The target was a thioesterase domain-containing protein from Pezizomycotina. Its site combined an exposed, largely hydrophobic strand, adjacent helices and flanking loops rich in charged residues.

Target sequence: MRRNSPIYEFLLSDILLVSASKGVVTARLPVKLCHLNSKGTLHGTVSACLTDWAGGLAIATHGREKTGVSTDIHTTFLSTAKEGDVLEIEGRTDKVGGTLAFTSVEIRKVGEDGASGVVAMGSHTKYVKQ

Starting nanobody sequence: QVQLQESGGGLVQAGGSLRLSCTTSGLTSGIMDMSWFRQAPGEEREFVGAIILRTGYTDYADSVKGRFTISRDNAKNTFYLQMNSLKTEDTAVYYCAAVITDDDGLLRPALYWGQGTQVTVSS

This is the structural model for those sequences.
């Protein structure tokens, strides 16, 4: 039976993988109406979803991603984004052990350098023991 | 399981053109985007360009923008990389990749690669 992820499909259907190496992925997501809160800025749940997704994809670059459940997802919200911005998301494995994998995620606006361009930072730990 | 197969690589003179194909097979319903990457000997794998399957939106690395075009034939489960105005610096093994949603009860994404096809651009 094929199961789809409705949350990924709703929020991340426009995400574009732009870099992948062992332990590091980079993707881009244009900010659209479905990503906004009532004030017209990026909803924090989108940043949390990206922390979830990019951490998982970074683990997948190690070739071990057959099973696994999250034990922790943490997202720190640092600045805003608005419709028309493009987010760049980097997911990185910090440690991949036999039982646990630890990842970091950084979300930035494309075209903004330095600390003011960072929209969110997060961590995502998964249980990966077979 | 998704399988990807590249074809269309070969030897071409600088300034020439070449069209690569990536045919998808197996269970393809969860594919979010398709990408082309390349790898020259002794170098890391480099992004070339990508297409979002839902919208047809494309994006390209600066080094190939204006020279390379990604397109898709939905009827054939194939996407293409049209490479024009080729330079010797474009010599590499070209890989297609697919990012999919994969819900095996764990809601995890997956990344699949093809085997690669060699492109050699001679001066």
């Amino acid at each position: 039976m094929r199961r789809n992820s409705p949350i990924y499909e709703f929020l991340l259907s426009d995400i574009l993988l732009v870099s992948a190496s062992k332990g590091v992925v980079t993707a881009r997501l244009p900010v659209k109406l479905c990503h906004l809160n009532s004030k017209g800025t990026l909803h924090g749940t989108v940043s949390a979803c990206l922390t979830d997704w990019a951490g998982g994809l970074a683990i997948a670059t190690h070739g071990r991603e057959k099973t696994g459940v999250s034990t922790d997802i943490h997202t720190t919200f640092l600045s805003t984004a608005k419709e028309g911005d493009v987010l760049e998301i980097e997911g990185r494995t910090d440690k991949v052990g036999g039982t646990l994998a630890f990842t970091s995620v950084e979300i930035r606006k494309v075209g903004e350098d330095g600390a003011s361009g960072v929209v969110a930072m997060g961590s995502h730990t998964k249980y990966v023991k077979q | 399981q998704v399988q990807l197969q590249e074809s269309g690589g070969g030897l071409v003179q600088a300034g020439g053109s070449l069209r690569l194909s990536c045919t998808t097979s197996g269970l393809t319903s969860g594919i979010m985007d398709m990408s082309w990457f390349r790898q020259a000997p002794g170098e890391e794998r480099e992004f070339v360009g990508a297409i979002i399957l839902r919208t047809g939106y494309t994006d390209y690395a600066d080094s190939v923008k204006g020279r390379f075009t990604i397109s898709r034939d939905n009827a054939k489960n194939t996407f293409y990389l049209q490479m024009n105005s080729l330079k010797t610096e474009d010599t590499a093994v070209y890989y297609c990749a697919a990012v999919i949603t994969d819900d095996d009860g764990l809601l995890r994404p997956a990344l699949y690669w093809g085997q690669g096809t060699q492109v050699t651009v001679s001066s």

All structures and changes in binding were computational predictions, untested by experiment. Numbering is sequential along each chain, not by an antibody scheme, and residues belong to the nanobody unless assigned to the target. Each variant was made from, and compared with, the best design so far (the template).

L111->N, in CDR3, lowered predicted affinity sharply. The leucine had lain loosely against target L17, A20, L57 and T61, and the variant could not be placed reliably. A polar amide probably suited this mostly nonpolar patch poorly.

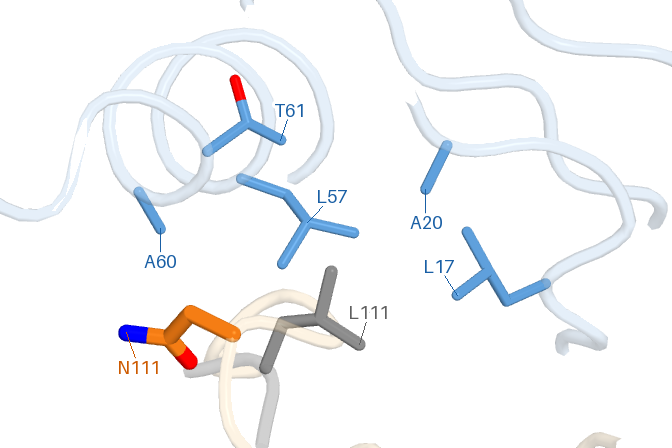
L111->N laid onto the template's pose, with the old side chain gray, the new one orange and target L17, A20, L57, A60 and T61 blue. Dashes in these pictures mark polar contacts in a single prediction; only those that persist from model to model count as bonds in the text.

P109->F, also in CDR3, underperformed in silico. Proline had nestled against target Y8, W53, G56 and L57, whereas phenylalanine gave no dependable binding geometry. Its ring may have been too large for this helical surface.

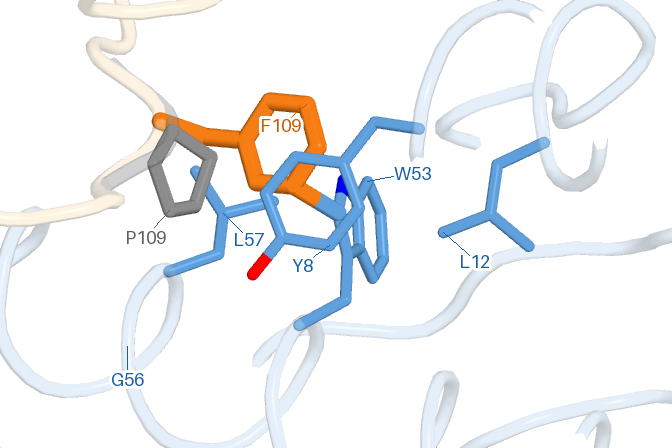
P109->F with target Y8, L12, W53, G56 and L57.

R108->H left predicted affinity about level and was not kept. This CDR3 position traded contact with target K66 for hydrogen bonds to target D52 and K126, while R54 lost its salt bridge to target D14. Gains and losses may have cancelled.

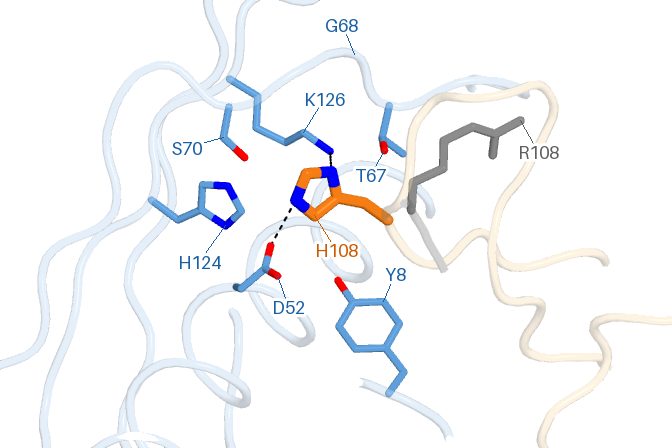
R108->H with nearby target residues, including D52 and K126.

D33->Y + R54->F + D59->E + G105->Y was predicted to destabilize the complex severely. D33 had hydrogen-bonded to the backbone of target L17, and R54 had engaged target S13 and D14, while the other two contributed little contact. Three new aromatic rings may have crowded the interface, but without a reliable model no single cause could be identified.

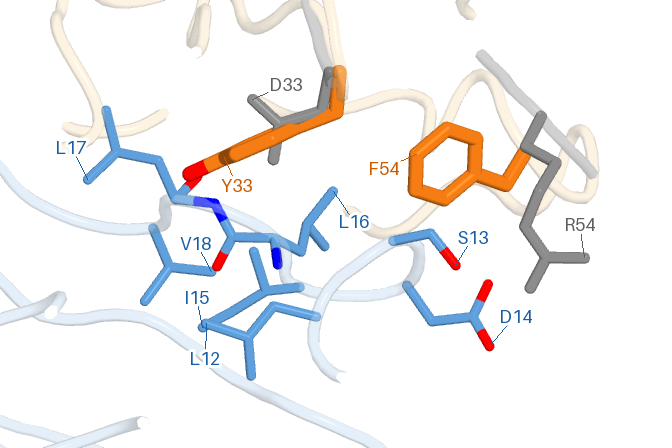
D33->Y and R54->F laid onto the template's pose, with target L12 through V18.

R54->A, in CDR2, scored about the same as the template in silico and was not kept. Alanine only grazed target S13, giving up a hydrogen bond to it, a salt bridge to target D14 and a potentially repulsive approach to target K32. The arginine apparently offered little net benefit.

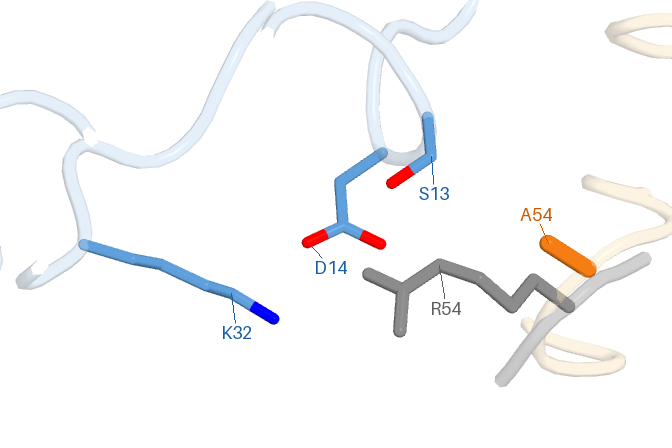
R54->A with target S13, D14 and K32.

With D33->P in CDR1, predicted affinity rose, and the variant became the template. Aspartate had contacted target L16 and hydrogen-bonded to the backbone of target L17; proline only brushed target I15 to L17. The contacts did not explain the gain, although removing a charge beside a hydrophobic strand may have reduced the cost of shedding water.

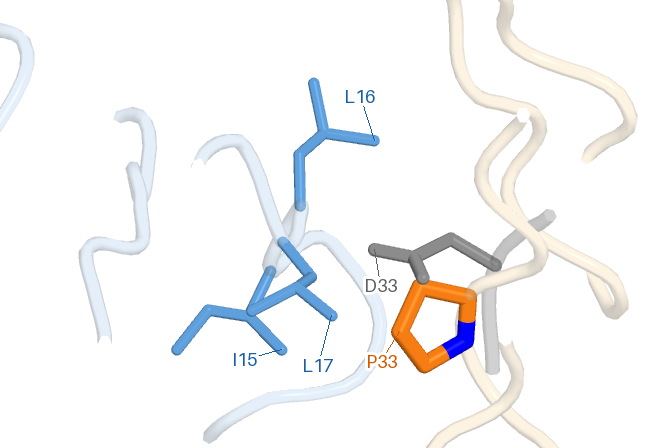
D33->P with target I15, L16 and L17.

T101->V + D102->Y + G105->P + L106->Y, all in CDR3, outperformed the template in silico and was carried forward. V101 stayed against target Y8 and gained a backbone hydrogen bond with target S5. Y102 met target R2, and P105 met target V69. Y106 settled onto target K66, G68 and V69, which leucine had only skimmed, and paired its backbone with target T67. A closer fit to both target loops plausibly helped, though no substitution was isolated.

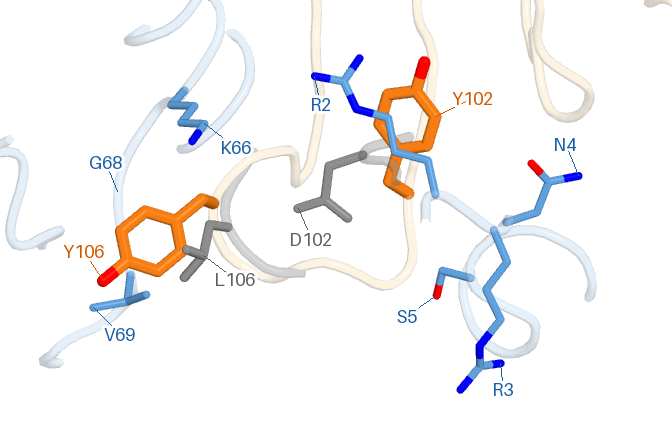
D102->Y and L106->Y with target R2 through S5, K66, G68 and V69.

S35->D + I52->P + Y57->D + Y102->L made little difference to predicted affinity, so the template stood. Position 35 lost its hydrogen bond to target L17, and position 57 exchanged contact with target L16 for a salt bridge to target K32, near the like charge of target D14. P52 and L102 largely preserved earlier contacts. A new backbone bond between L53 and target S13 may have helped offset the losses.

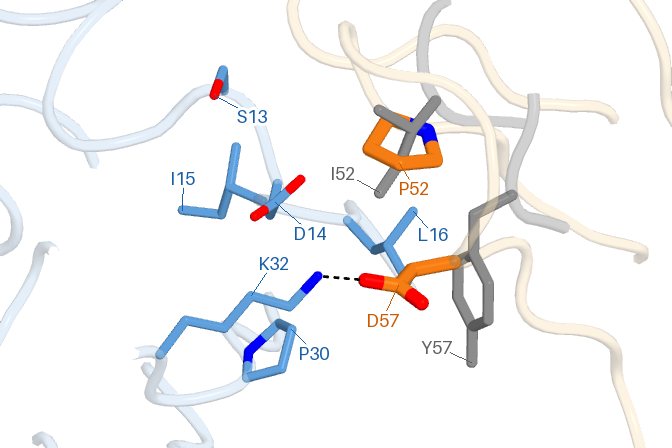
I52->P and Y57->D with target S13 through L16, P30 and K32.

I52->A, in CDR2, was predicted to stabilize the complex and entered the template. Alanine kept contact with target D14 but released target L16, which A50 now met, and T55 gained a hydrogen bond to target D14. The smaller side chain probably let its neighbors approach the target, outweighing several lost CDR3 contacts.

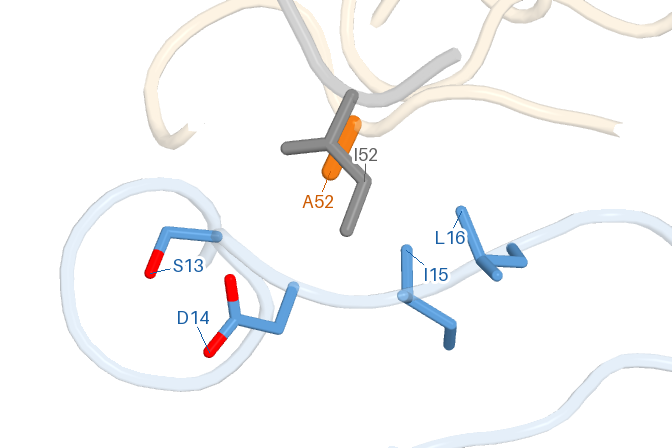
I52->A with target S13, D14, I15 and L16.

Predicted affinity held steady with L107->R, which was not adopted. Leucine had rested against target R2, E65 and K66; arginine stayed on target K66 and formed a salt bridge with target E65. Ion pairs often gain little over hydration of the separate charges, which may have applied here.

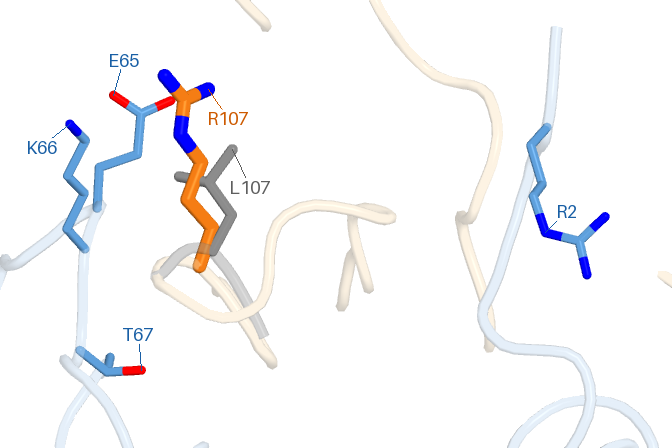
L107->R with target R2, E65, K66 and T67.

For G30->L + D103->N + R108->L + L111->Y, predicted affinity was lower. L108 spread across a broad patch including target G56, I59, A60 and R64, and Y111 leaned on target T61. However, positions 30 and 103 lost backbone hydrogen bonds to target N4 and R3, and F37 and V99 parted from target L17 and W53, respectively. The wider contact at 108 apparently did not compensate.

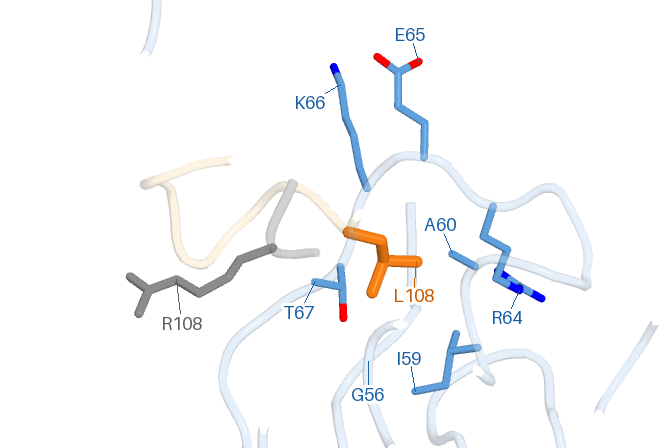
R108->L with target G56, I59, A60 and R64 through T67.

V99->L, at the base of CDR3, scored below the template in silico. Leucine retained target W53 and L57 but lost target L17, as did F37, and Y106 lost its backbone bond to target T67. The longer side chain may have disturbed a close fit between the target's strand and helix.

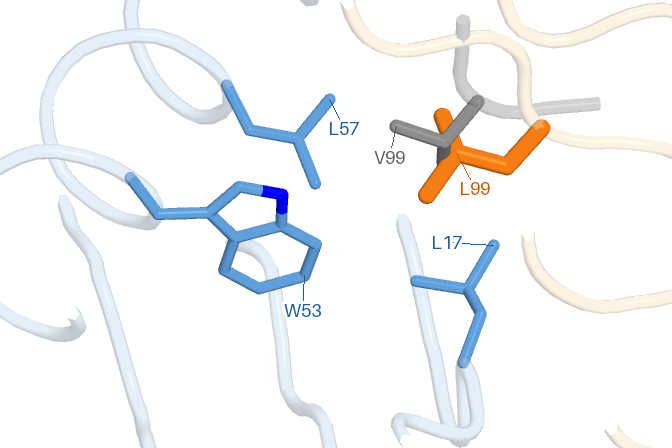
V99->L with target L17, W53 and L57.

S29->E + M32->Q + D103->P + Y106->L roughly matched the template in predicted affinity and was set aside. Q32 replaced methionine's contacts on target E9 and L12 with hydrogen bonds to the backbone of target S13 and I15. Positions 29 and 103 gave up some hydrogen bonding to the target's N-terminal loop. L106 maintained backbone pairing with target T67, which therefore did not require tyrosine.

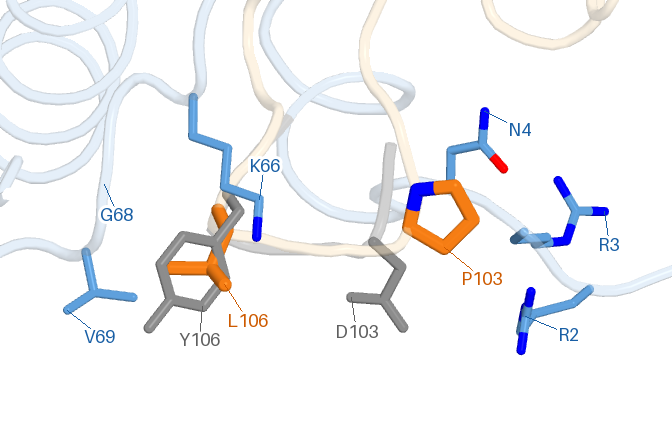
D103->P and Y106->L with target R2 through N4, K66, G68 and V69.

M32->Q + P33->S + P109->V + A110->H raised predicted affinity and became the template. Position 32 moved from target E9 and L12 to target I15 and hydrogen-bonded to target W53, while S33 made only light contact. V109 added target W53 to proline's contacts with target G56 and L57. Unlike alanine, H110 reached target A60 and bonded to the backbone of target R64, and R108 formed a salt bridge with target D52. Fuller coverage of the helix may have accounted for the joint gain.

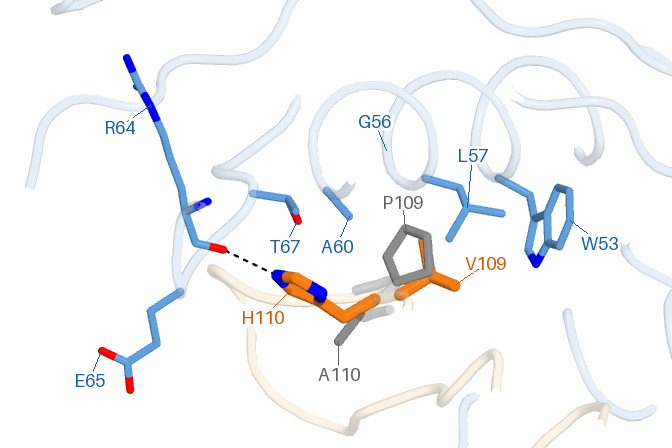
P109->V and A110->H with target W53, G56, L57, A60 and R64.

G30->S + I51->L + P105->L + Y106->H was about neutral in silico, leaving the template in place. Positions 30 and 51 remained marginal, L105 sat more firmly on target V69, and R108 lost its salt bridge. H106 lost contact with target K66 but kept the backbone bonds to target T67 and G68, again suggesting that the main chain mattered most there.

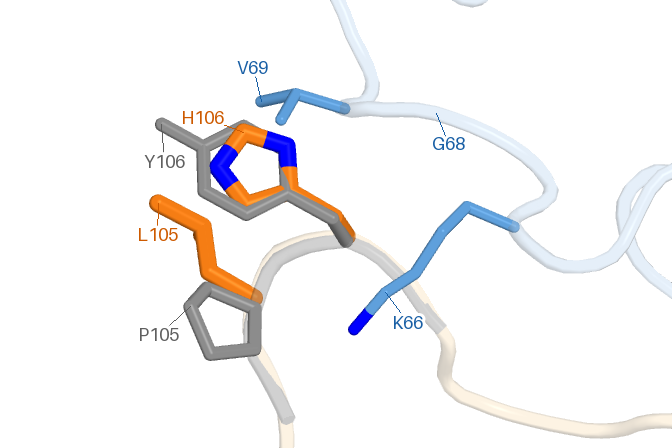
P105->L and Y106->H with target K66, G68 and V69.

With S35->L + Y57->W + V101->L + L111->F, predicted affinity fell steeply. The nanobody shifted, position 35 lost its hydrogen bond to target L17, and F37 left target L17 and S19. Position 101 moved from target N4, S5 and Y8 to target W53. Although W57 and F111 gained contacts, the combined bulk probably displaced the nanobody from its seat on the strand.

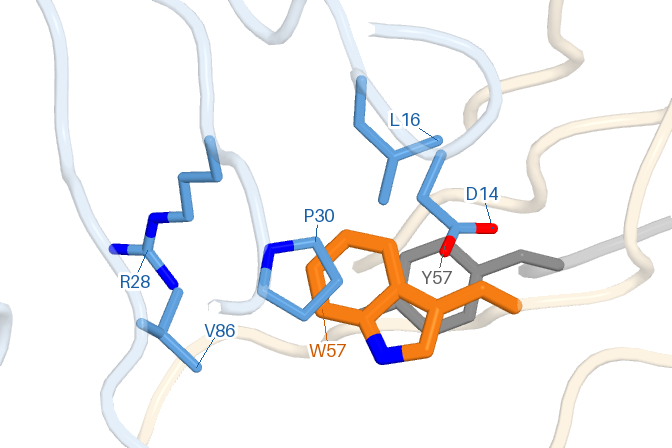
Y57->W with target D14, L16, R28, P30 and V86.

S29->I + S33->T + A52->E + L111->I scored far below the template in silico. The nanobody moved, with S35 bonding to target V18 instead of L17 and Q32 losing target I15 and W53. I29 had no lasting partner, T33 bonded to target L17, and position 111 slid from target L17 to S19 and A20. Position 52 left target D14 for L16, possibly through charge repulsion, though the effects could not be separated.

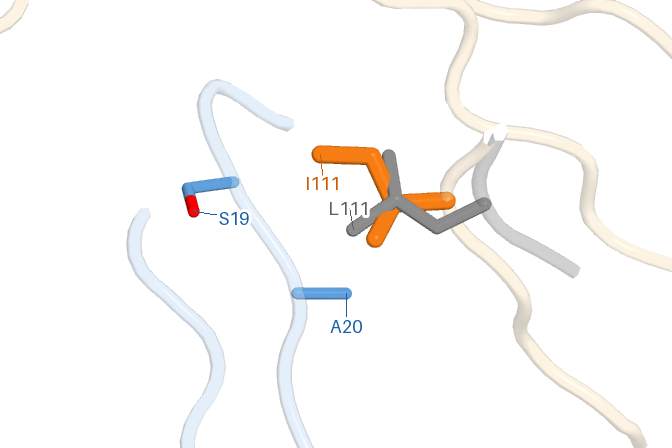
L111->I with target S19 and A20, the template laid onto the variant's pose.

S33->T alone left predicted affinity essentially unchanged and was not retained. Where serine had made glancing contact, threonine met target L16 and bonded to the backbone of target I15, while L111 lost target L17. This substitution was thus unlikely to have caused the preceding drop by itself.

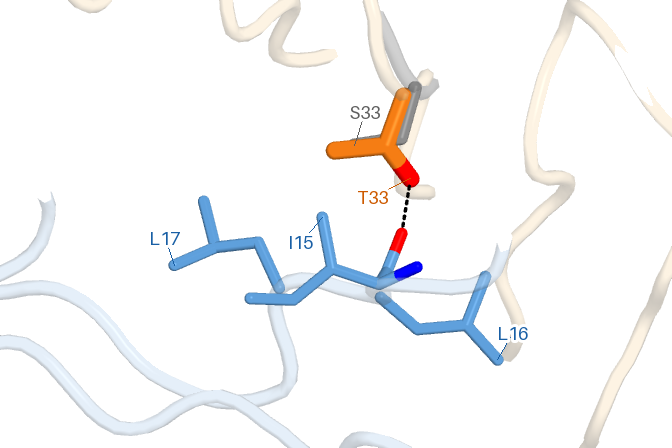
S33->T with target I15, L16 and L17.

The best design carried M32->Q + D33->S + I52->A + T101->V + D102->Y + G105->P + L106->Y + P109->V + A110->H. Its interface was modelled with confidence, and its predicted affinity was far higher than that of the starting nanobody.

Final sequence: QVQLQESGGGLVQAGGSLRLSCTTSGLTSGIQSMSWFRQAPGEEREFVGAIALRTGYTDYADSVKGRFTISRDNAKNTFYLQMNSLKTEDTAVYYCAAVIVYDDPYLRVHLYWGQGTQVTVSS

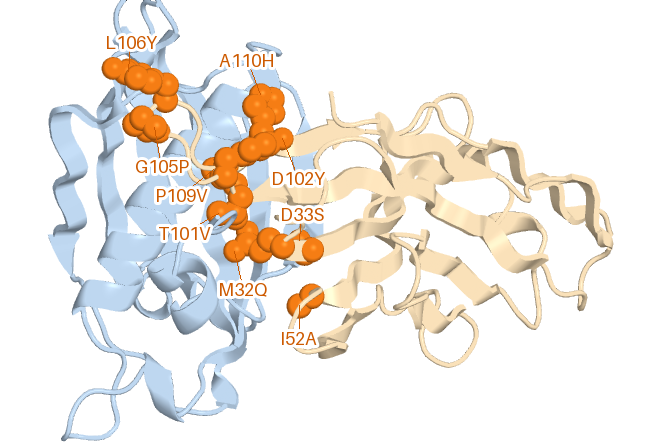
The final complex, with the target pale blue, the nanobody pale orange and side chains differing from the start as orange spheres.

Overall, the predictions favored a close, mostly nonpolar fit to the target's L16 to A20 strand and the helix bearing its W53 and L57. Framework residues F37, F47 and W113 covered the strand together with A50 and Y57, while S35 hydrogen-bonded to its backbone. Small uncharged residues suited positions 33 and 52, valine suited 99, and a compact nonpolar residue suited 109. Leucine was preferred at 111, where every variant with a replacement fared worse, although only asparagine was tested alone.

Around this core, the favored combinations placed valine at 101, hydrogen-bonding side chains at 32 and 110, and the backbone of 106 along target T67 and G68. Positions 54, 106, 107 and 108 tolerated some change, and individual salt bridges seemed to count for little. The predictions argued against extra bulk at 99 or 109, a small polar residue at 111, and sets of bulky or charged substitutions that shifted the nanobody on the strand.